The starting design is an 81-residue minibinder, a bundle of three helices set against a SnoaL-like domain-containing protein from Mycobacteriales. None of what follows has been tested at the bench: the structures and the outcomes alike are computed predictions.

Target sequence: MDTAQDQAAATDVVAAFRTATTTADFDTLMDLLTEDAALTSPLSGRMVFRGKDDLRVLLTAAYGGLSGLRWTDEIGDGNRRVLLAEASVGPFRLTEALVLDLADDGRIRGLSPHLRPWLTLTAVAVRLAPGLFKHPGVLRRAMRGAATP

Starting binder sequence: SSRKFDRLIRDFAKAVTRAAARGDDEEMYRVHKKYAKRFKRFLRNEHLEEKMRVYLKFLIIVLEDQIEEKEEARRRRRRRQ

Predicted structure:
């Protein structure tokens, strides 16, 4: 991320990401990702979701299931940004620190969400899970890294 | 079977939701331990459609990793004392 034009593109992509997630615009969200984009699960670092098709399923379930999503801060420049958010799933409040790894053209190639508090993470996963249950291939592919020797 | 699977998932969801609503870390830890065992036993003992098997394996990974995080935090606390 070496030029003013590249940094401007990255800033535009991150702003569009915030808007797409808060308005549940998952078509636009997919356009912000690289073809090989990968998300590491906040529930297990051994599970990684790769590619736009699988990420559409995951991000629709995850961000589509949030209420009151607010992006409260953004830290960093260059090819790595950290976005801070607050949201709820049903009665449970959560916070997210989302690390974004950006390609040279500003599109997102890596997403690493970190969620708090520990106490609520599984409750959140349970409430979002129906969207993933219908897609066993997505889950199977994500678990391949967890099954390594 | 599908009916037993649905009941198992509902019981798990209720237990998790109750522990979270109470803000009770120790209760939540016990729920994680209990259902990691129950899901593994269910996989061994029940004939399941592929999507149900994959989903339970997914949940087991989540539960085990969350258990390990809590146990590691406890080990660090004991070493400092």
């Amino acid at each position: 991320m070496d030029t003013a034009q590249d940094q401007a593109a990255a800033t535009d992509v991150v702003a569009a990401f915030r808007t797409a997630t808060t308005t549940a615009d998952f078509d636009t969200l997919m356009d912000l990702l690289t073809e090989d984009a990968a998300l590491t699960s906040p529930l297990s670092g051994r599970m990684v979701f790769r590619g736009k098709d699988d990420l559409r399923v995951l991000l629709t379930a995850a961000y589509g299931g949030l209420s009151g999503l607010r992006w409260t801060d953004e830290i960093g420049d260059g090819n790595r940004r950290v976005l801070l958010a607050e949201a709820s799933v049903g009665p449970f409040r959560l916070t997210e620190a989302l690390v974004l790894d950006l390609a040279d053209d500003g599109r997102i190639r890596g997403l690493s969400p970190h969620l708090r508090p520990w106490l609520t993470l599984t409750a959140v996963a349970v409430r979002l899970a129906p969207g993933l249950f219908k897609h066993p291939g997505v889950l199977r592919r994500a678990m391949r890294g967890a099954a390594t020797p | 079977s599908s009916r037993k699977f649905d009941r198992l998932i509902r019981d798990f969801a209720k237990a998790v939701t109750r522990a979270a609503a109470r803000g009770d870390d120790e209760e939540m830890y016990r729920v994680h331990k209990k259902y990691a065992k129950r899901f593994k036993r269910f996989l061994r003992n029940e004939h399941l459609e592929e999507k149900m098997r994959v989903y339970l394996k997914f949940l087991i990974i989540v539960l085990e990793d969350q258990i390990e995080e809590k146990e590691e935090a406890r080990r660090r606390r004991r070493r400092r004392q």

The binder's third helix supplies most of the interface. Near its beginning, Lys51, Met52 and Tyr55 lie against the target's Phe133, while Glu50 forms a salt bridge with the target's Arg140. Further along, Phe58 and Ile61 meet the target's Met47, Asp65 pairs with Arg46 and Ser44, and Gln66 and Lys70 reach Trp118. The first helix lays Phe12, Val16 and Ala20 along Thr122, Val126, Ala123 and Phe92 of the target. The second adds Asp25, Met28 and His32 around Trp118. The surface is thus largely greasy, with two arginines at its edges.

The first round makes two mutations on helix 3, Met52 to Asp and Gln66 to Leu. Together they seem to help binding, by prediction, and the pair becomes the current lead. Met52 packs against the target's Phe133, which Asp52 hardly meets. Gln66 hydrogen-bonds through its side chain to the backbone of Leu43; Leu66 gives that up but keeps its own backbone bond to Trp118 and now touches Leu121 as well. A nonpolar side chain probably suits that greasy pair, though the round cannot say which mutation matters.

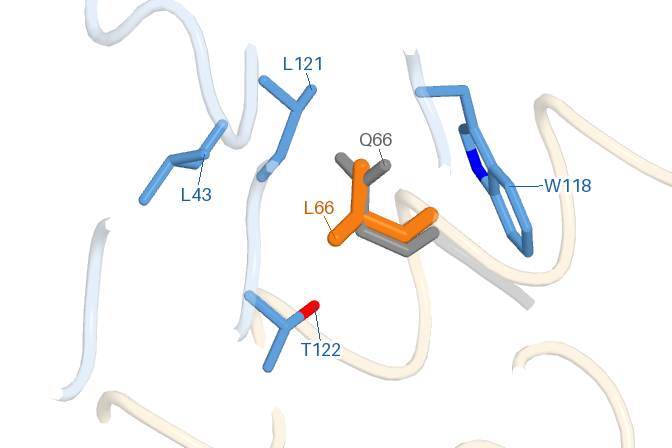
Gln66 to Leu, with the old side chain in gray, the new one in orange and the target's Leu43, Trp118, Leu121 and Thr122 in blue. Here and below, any dashes link polar atoms that lie close in one sampled model; the description keeps to bonds found in a majority of the models.

The next round takes Ile61 to Val and Lys70 to Tyr, both on helix 3. The variant carrying them is predicted to lose a great deal of affinity, and the current lead stands. Ile61 sits against the target's Met47 and Met143; Val61 keeps Met47 but trades Met143 for Ala146. Residue 70 rests on Trp118 before and after. The smaller Val may fill its site less well, and Tyr70 lacks lysine's positive charge; the two effects cannot be separated.

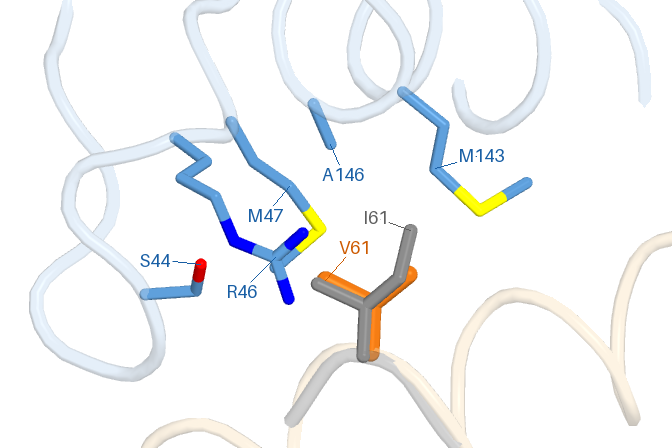
Ile61 to Val, beside the target's Ser44, Arg46, Met47, Met143 and Ala146.

Phe12 to Ala, on helix 1, is then paired with Glu69 to Ser, on helix 3. Once both are introduced, the binder is predicted to become weaker, and the lead is kept. Phe12 covers the target's Thr122 and Val126, whereas Ala12 has no lasting contact. Ser69 also mostly loses the touch on Trp118 that Glu69 had. The missing aromatic bulk at position 12 is a likely contributor, but not a proven one.

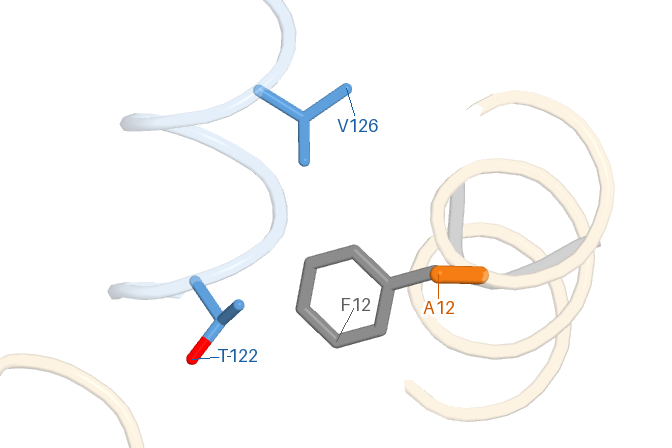
Phe12 to Ala, beside the target's Thr122 and Val126.

Ala21 to Ile, on helix 1, comes with Val62 to Ala, on helix 3. The pair seems not to matter for predicted binding, and the lead is unchanged. Ile21 settles on the target's Phe92, which Ala21 only grazes, and Ala62 still touches Leu43 as Val62 does. Elsewhere, Leu66 loses its packing on Trp118 and Leu121. Gains and losses may simply offset each other.

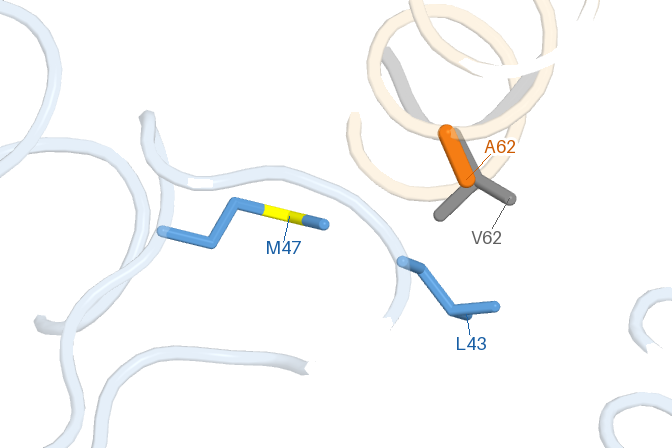
Val62 to Ala, beside the target's Leu43 and Met47.

Phe12 is mutated again, this time to Tyr, together with Lys70 to Pro. This variant is predicted to lose affinity heavily, so the lead remains. In the lead, Phe12 lies on Thr122 and Val126 and Lys70 on Trp118, but the model cannot place the variant reliably, so its new contacts cannot be read. Proline tends to disrupt helices, and tyrosine brings a polar hydroxyl to a mostly greasy spot; either could be at fault.

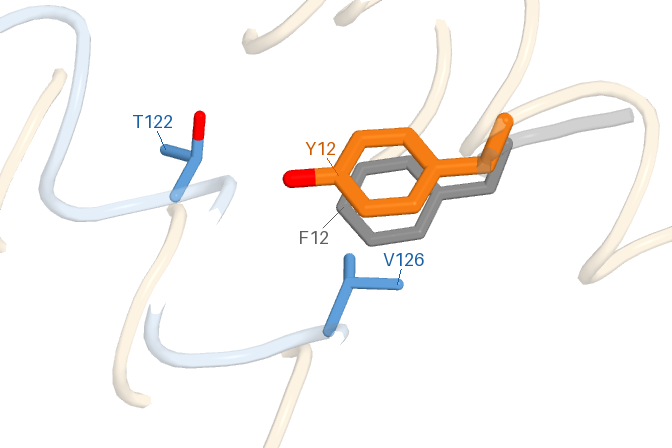
Phe12 to Tyr, beside the target's Thr122 and Val126.

Ala20 to Val, on helix 1, joins Asp52 to Phe, on helix 3. With both in place, the binder is predicted to be weaker, and the lead holds. Ala20 touches the target's Phe92 and Thr120; Val20 keeps Phe92 and swaps Thr120 for Leu119. Phe52 does pack on Phe133, which Asp52 scarcely reaches, so the added aromatic contact does not rescue the pair. Val20 may be too large for its place.

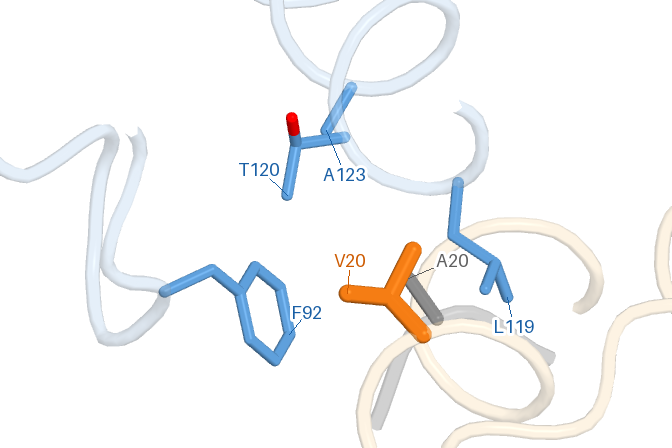
Ala20 to Val, beside the target's Phe92, Leu119, Thr120 and Ala123.

Val16 to Lys, on helix 1, is combined with Lys70 to Leu. The two together seem to hurt binding badly, according to the prediction, and the lead is retained. Val16 nestles against Thr122 and Ala123 of the target, and Lys70 against Trp118. No dependable placement emerges for the variant. A long, charged side chain is probably a poor replacement for Val16, while Leu70 gives up a positive charge.

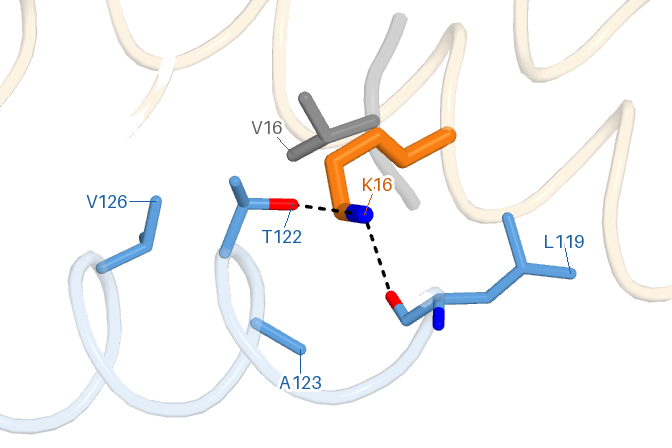
Val16 to Lys, beside the target's Leu119, Thr122, Ala123 and Val126.

Ala20 to Leu is paired with Lys57 to Gln, on helix 3. The double variant loses affinity in the prediction, and the lead stays. Leu20 keeps Ala20's contacts with Phe92 and Thr120 and adds Leu119, while Gln57 still lies on Met143. More contact does not bring a better outcome here; extra bulk at position 20 may carry a cost that the contacts do not show.

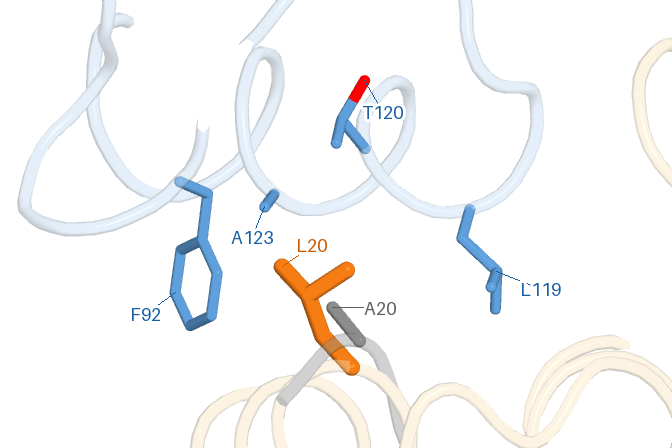
Ala20 to Leu, beside the target's Phe92, Leu119, Thr120 and Ala123.

On helix 3, Lys51 to Val accompanies Leu66 to Ala. Once they are introduced, the binder is expected to be weaker, and the lead is not replaced. Val51 keeps Lys51's contact with Pro136 and adds Phe133. Ala66 retains its backbone hydrogen bond to Trp118 but no longer reaches Leu121, and His32 also comes away from Trp118. The shorter side chain at 66 plausibly leaves this greasy patch less well covered.

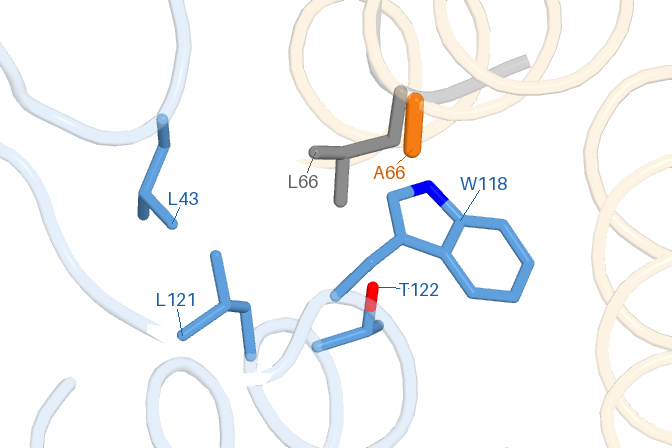
Leu66 to Ala, beside the target's Leu43, Trp118, Leu121 and Thr122.

Leu66 to Ala returns, now with Val16 to Ile. The combination seems to hurt predicted binding severely, and the lead carries on. Ile16 touches the same Thr122 and Ala123 as Val16, so its own contacts explain nothing. Ala66 loses both Leu121 and the backbone bond to Trp118, and Asp25 and His32 also let go of Trp118. Weaker cover of that tryptophan is a reasonable suspect.

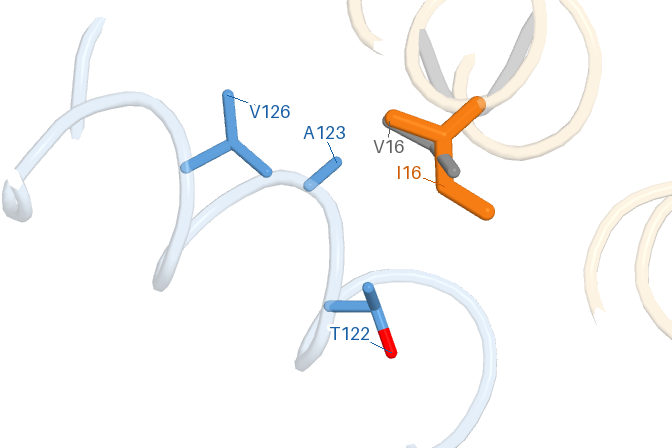
Val16 to Ile, beside the target's Thr122, Ala123 and Val126.

Glu50 to Tyr, at the start of helix 3, is joined by Val62 to Ala. This variant keeps its affinity in the prediction, and the lead is left as it is. Glu50 holds the target's Arg140 by a salt bridge; Tyr50 instead packs on Arg140 and Pro136. Ala62 still meets Leu43. An aromatic ring can lie well against both arginine and proline, which may make up for the lost charge pairing.

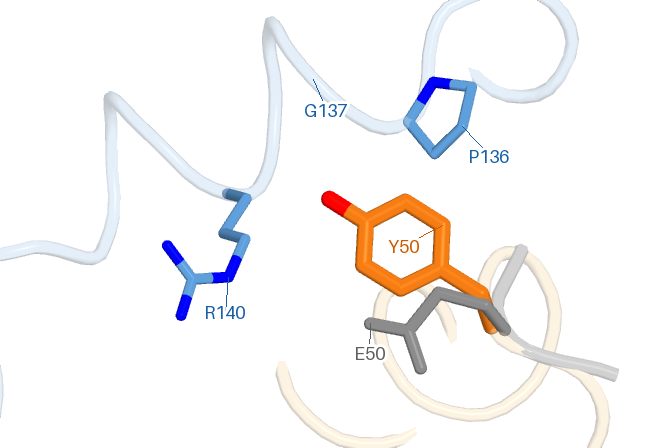
Glu50 to Tyr, beside the target's Pro136, Gly137 and Arg140.

Glu50 to Trp comes with Glu64 to Ala, also on helix 3. Once they are introduced, the binder is predicted to be neither tighter nor weaker, and the lead is unaltered. Trp50 packs on Pro136 and Arg140 in place of the salt bridge. Glu64 has a salt bridge to the target's Arg46, which Ala64 hardly touches. The large aromatic contact may offset the two lost charge pairs.

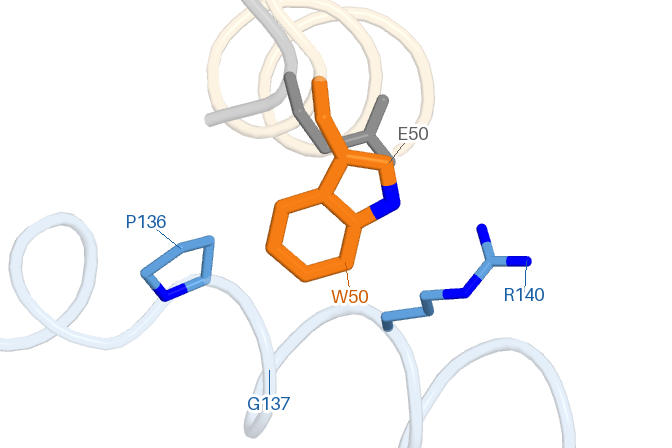
Glu50 to Trp, beside the target's Pro136, Gly137 and Arg140.

Tyr55 to Trp and Lys57 to Tyr sit two residues apart on helix 3. Together they seem to hurt binding, the model suggests, and the lead persists. Trp55 keeps Tyr55's contacts with Ala129 and Phe133 and adds Leu139; Tyr57 keeps Met143 and adds Pro149. Every listed contact survives or grows, so the contacts do not explain the loss.

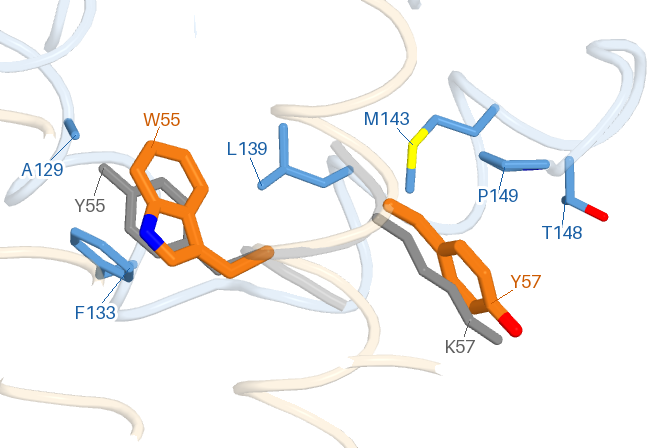
Tyr55 to Trp and Lys57 to Tyr, beside the target's Ala129, Phe133, Leu139, Met143, Thr148 and Pro149.

Ala13 to Pro, on helix 1, is tried with Tyr55 to Asp. The resulting variant is predicted to lose affinity by a wide margin, and the lead endures. Ala13 only brushes the target's Val126, while Tyr55 packs on Ala129 and Phe133. The variant's position on the target is too uncertain to interpret. A proline within helix 1 and a charge in place of an aromatic ring are both plausible causes.

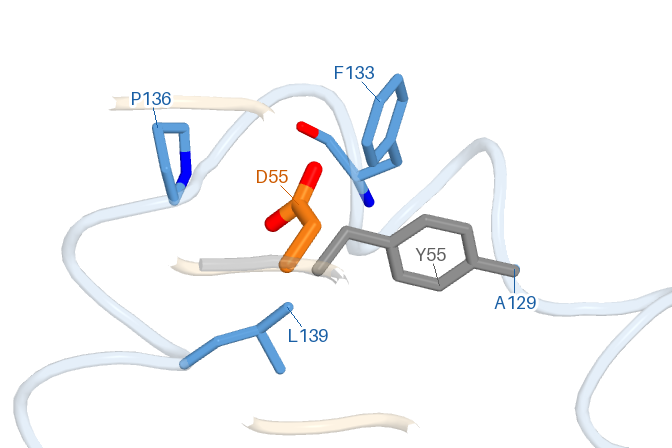
Tyr55 to Asp, laid onto the earlier design's pose beside the target's Ala129, Phe133, Pro136 and Leu139.

Neighbors on helix 1 change next, Ala20 to Leu and Ala21 to Met. With both introduced, the binder is predicted to be much weaker, and the lead is undisturbed. Leu20 adds Leu119 to Phe92 and Thr120, and Met21 packs on Phe92, which Ala21 only grazes. Contact increases while the outcome worsens, perhaps because two larger side chains crowd this stretch.

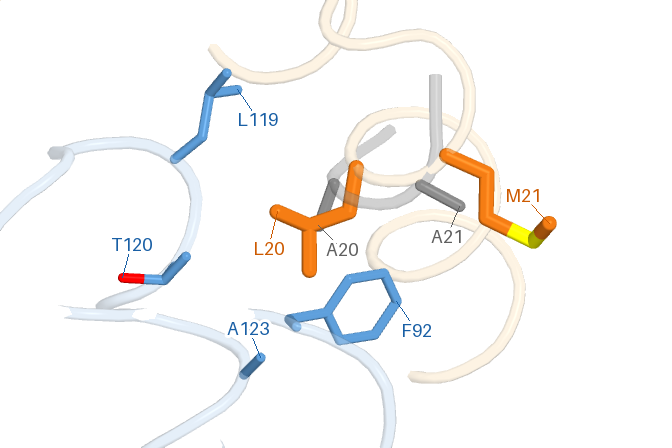
Ala20 to Leu and Ala21 to Met, beside the target's Phe92, Leu119, Thr120 and Ala123.

Thr17 to Leu, on helix 1, is matched with Lys51 to Val. The pair seems to hurt predicted binding, and the lead stays in place. Leu17 keeps Thr17's contact with Phe92 and gains Ala123; Val51 keeps Pro136 and gains Phe133. Nothing in these contacts accounts for the decline.

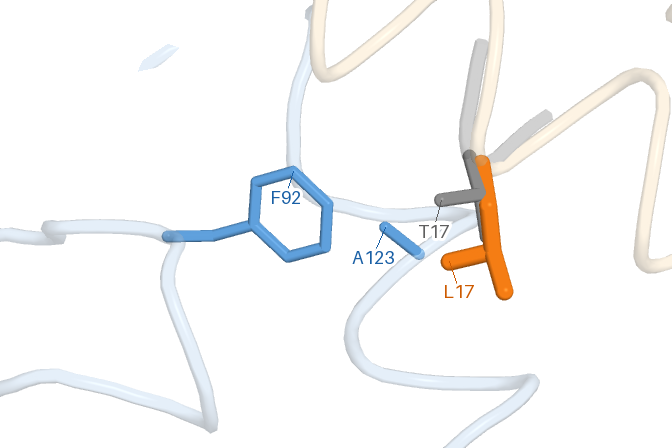
Thr17 to Leu, beside the target's Phe92 and Ala123.

Ala20 to Asn is combined with Lys57 to Phe. This variant loses affinity in the prediction, and the lead is not displaced. Asn20 holds on to Phe92 but exchanges Thr120 for Leu119, and Phe57 still packs on Met143. A polar, larger side chain probably fits poorly beside Phe92 and Leu119.

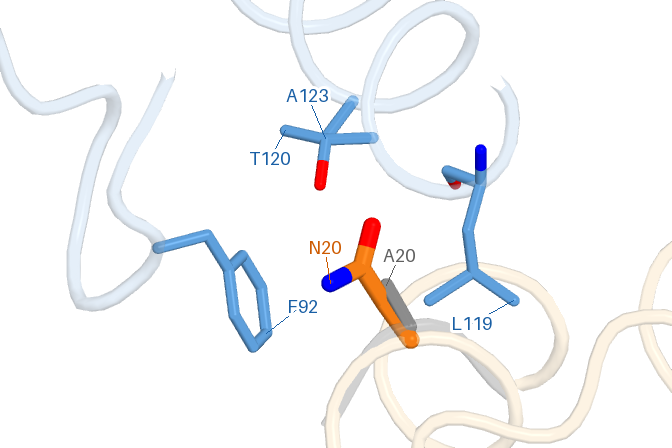
Ala20 to Asn, beside the target's Phe92, Leu119, Thr120 and Ala123.

Phe12 to Gly is joined by Leu66 to His. Once both are present, the binder is predicted to be far weaker, and the lead continues. Phe12 covers Thr122 and Val126, and Leu66 covers Trp118 and Leu121, but the variant cannot be docked with any confidence. Glycine removes the whole aromatic side chain, and histidine is more polar than leucine; both changes may count.

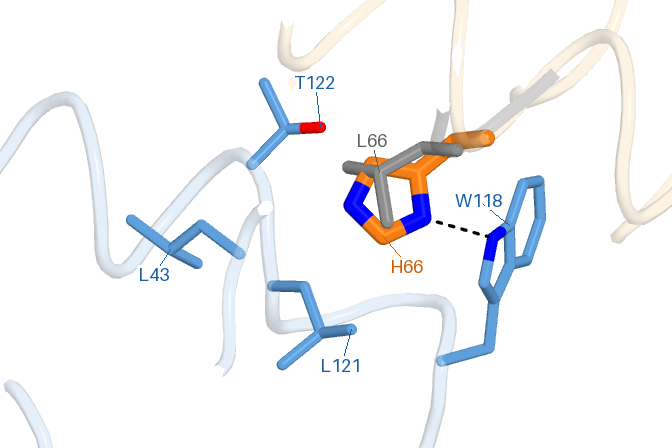
Leu66 to His, beside the target's Leu43, Trp118, Leu121 and Thr122.

Val54 to Thr and Leu59 to Phe both fall on helix 3. The two together seem to help binding, by prediction, and the variant becomes the current lead. Val54 touches Pro136, Leu139 and Arg140; Thr54 keeps Pro136 and Arg140 and replaces Leu139 with Phe133. Leu59 has no stable contact with the target, whereas Phe59 packs on Ala125 and Val126. That new aromatic contact is the likelier source of the gain, though the mutations are not tested apart.

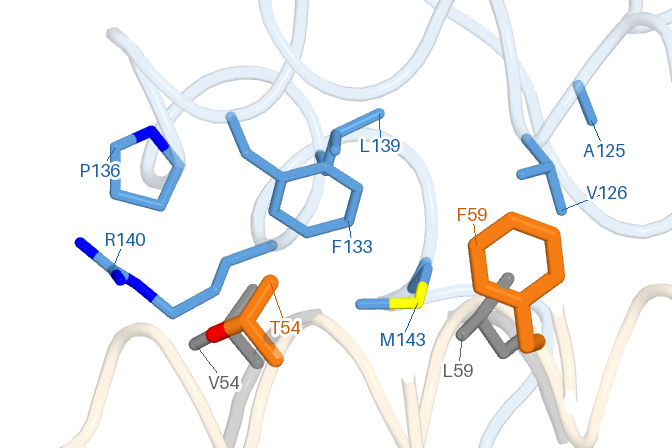
Val54 to Thr and Leu59 to Phe, beside the target's Ala125, Val126, Phe133, Pro136, Leu139, Arg140 and Met143.

This last lead is the best design overall, and it is predicted to bind better than the starting one. It carries four mutations: Met52 to Asp, Val54 to Thr, Leu59 to Phe and Gln66 to Leu.

Final binder sequence: SSRKFDRLIRDFAKAVTRAAARGDDEEMYRVHKKYAKRFKRFLRNEHLEEKDRTYLKFFIIVLEDLIEEKEEARRRRRRRQ

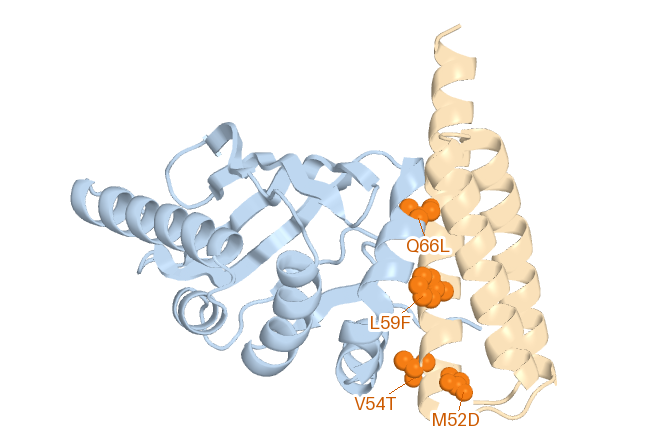
The whole final complex, with the target in pale blue, the binder in pale orange and the side chains that differ from the start as orange spheres.

What this target wants, as far as the predictions go, is a well-fitted greasy face with charge kept to the rim. They favor phenylalanine at binder position 12, over the target's Thr122 and Val126: alanine, tyrosine and glycine all fare worse there, though always with a partner mutation. They favor leucine at 66, against Trp118 and Leu121, over alanine or histidine, and phenylalanine at 59, toward Ala125 and Val126, with the same caution about partners. Small alanine is favored at 20, where valine, leucine and asparagine all accompany losses. Valine at 16 and lysine at 70 also look best left alone, as does an aromatic residue at 55, where tyrosine is the safest choice.

Some positions are more forgiving. Position 50 can meet Arg140 with an acid or an aromatic ring, and 62 accepts valine or alanine beside Leu43. The predictions advise against proline within the helices, against charge at position 16, and against judging a mutation by added contact alone, since several variants touch more of the target and are still predicted to bind less well.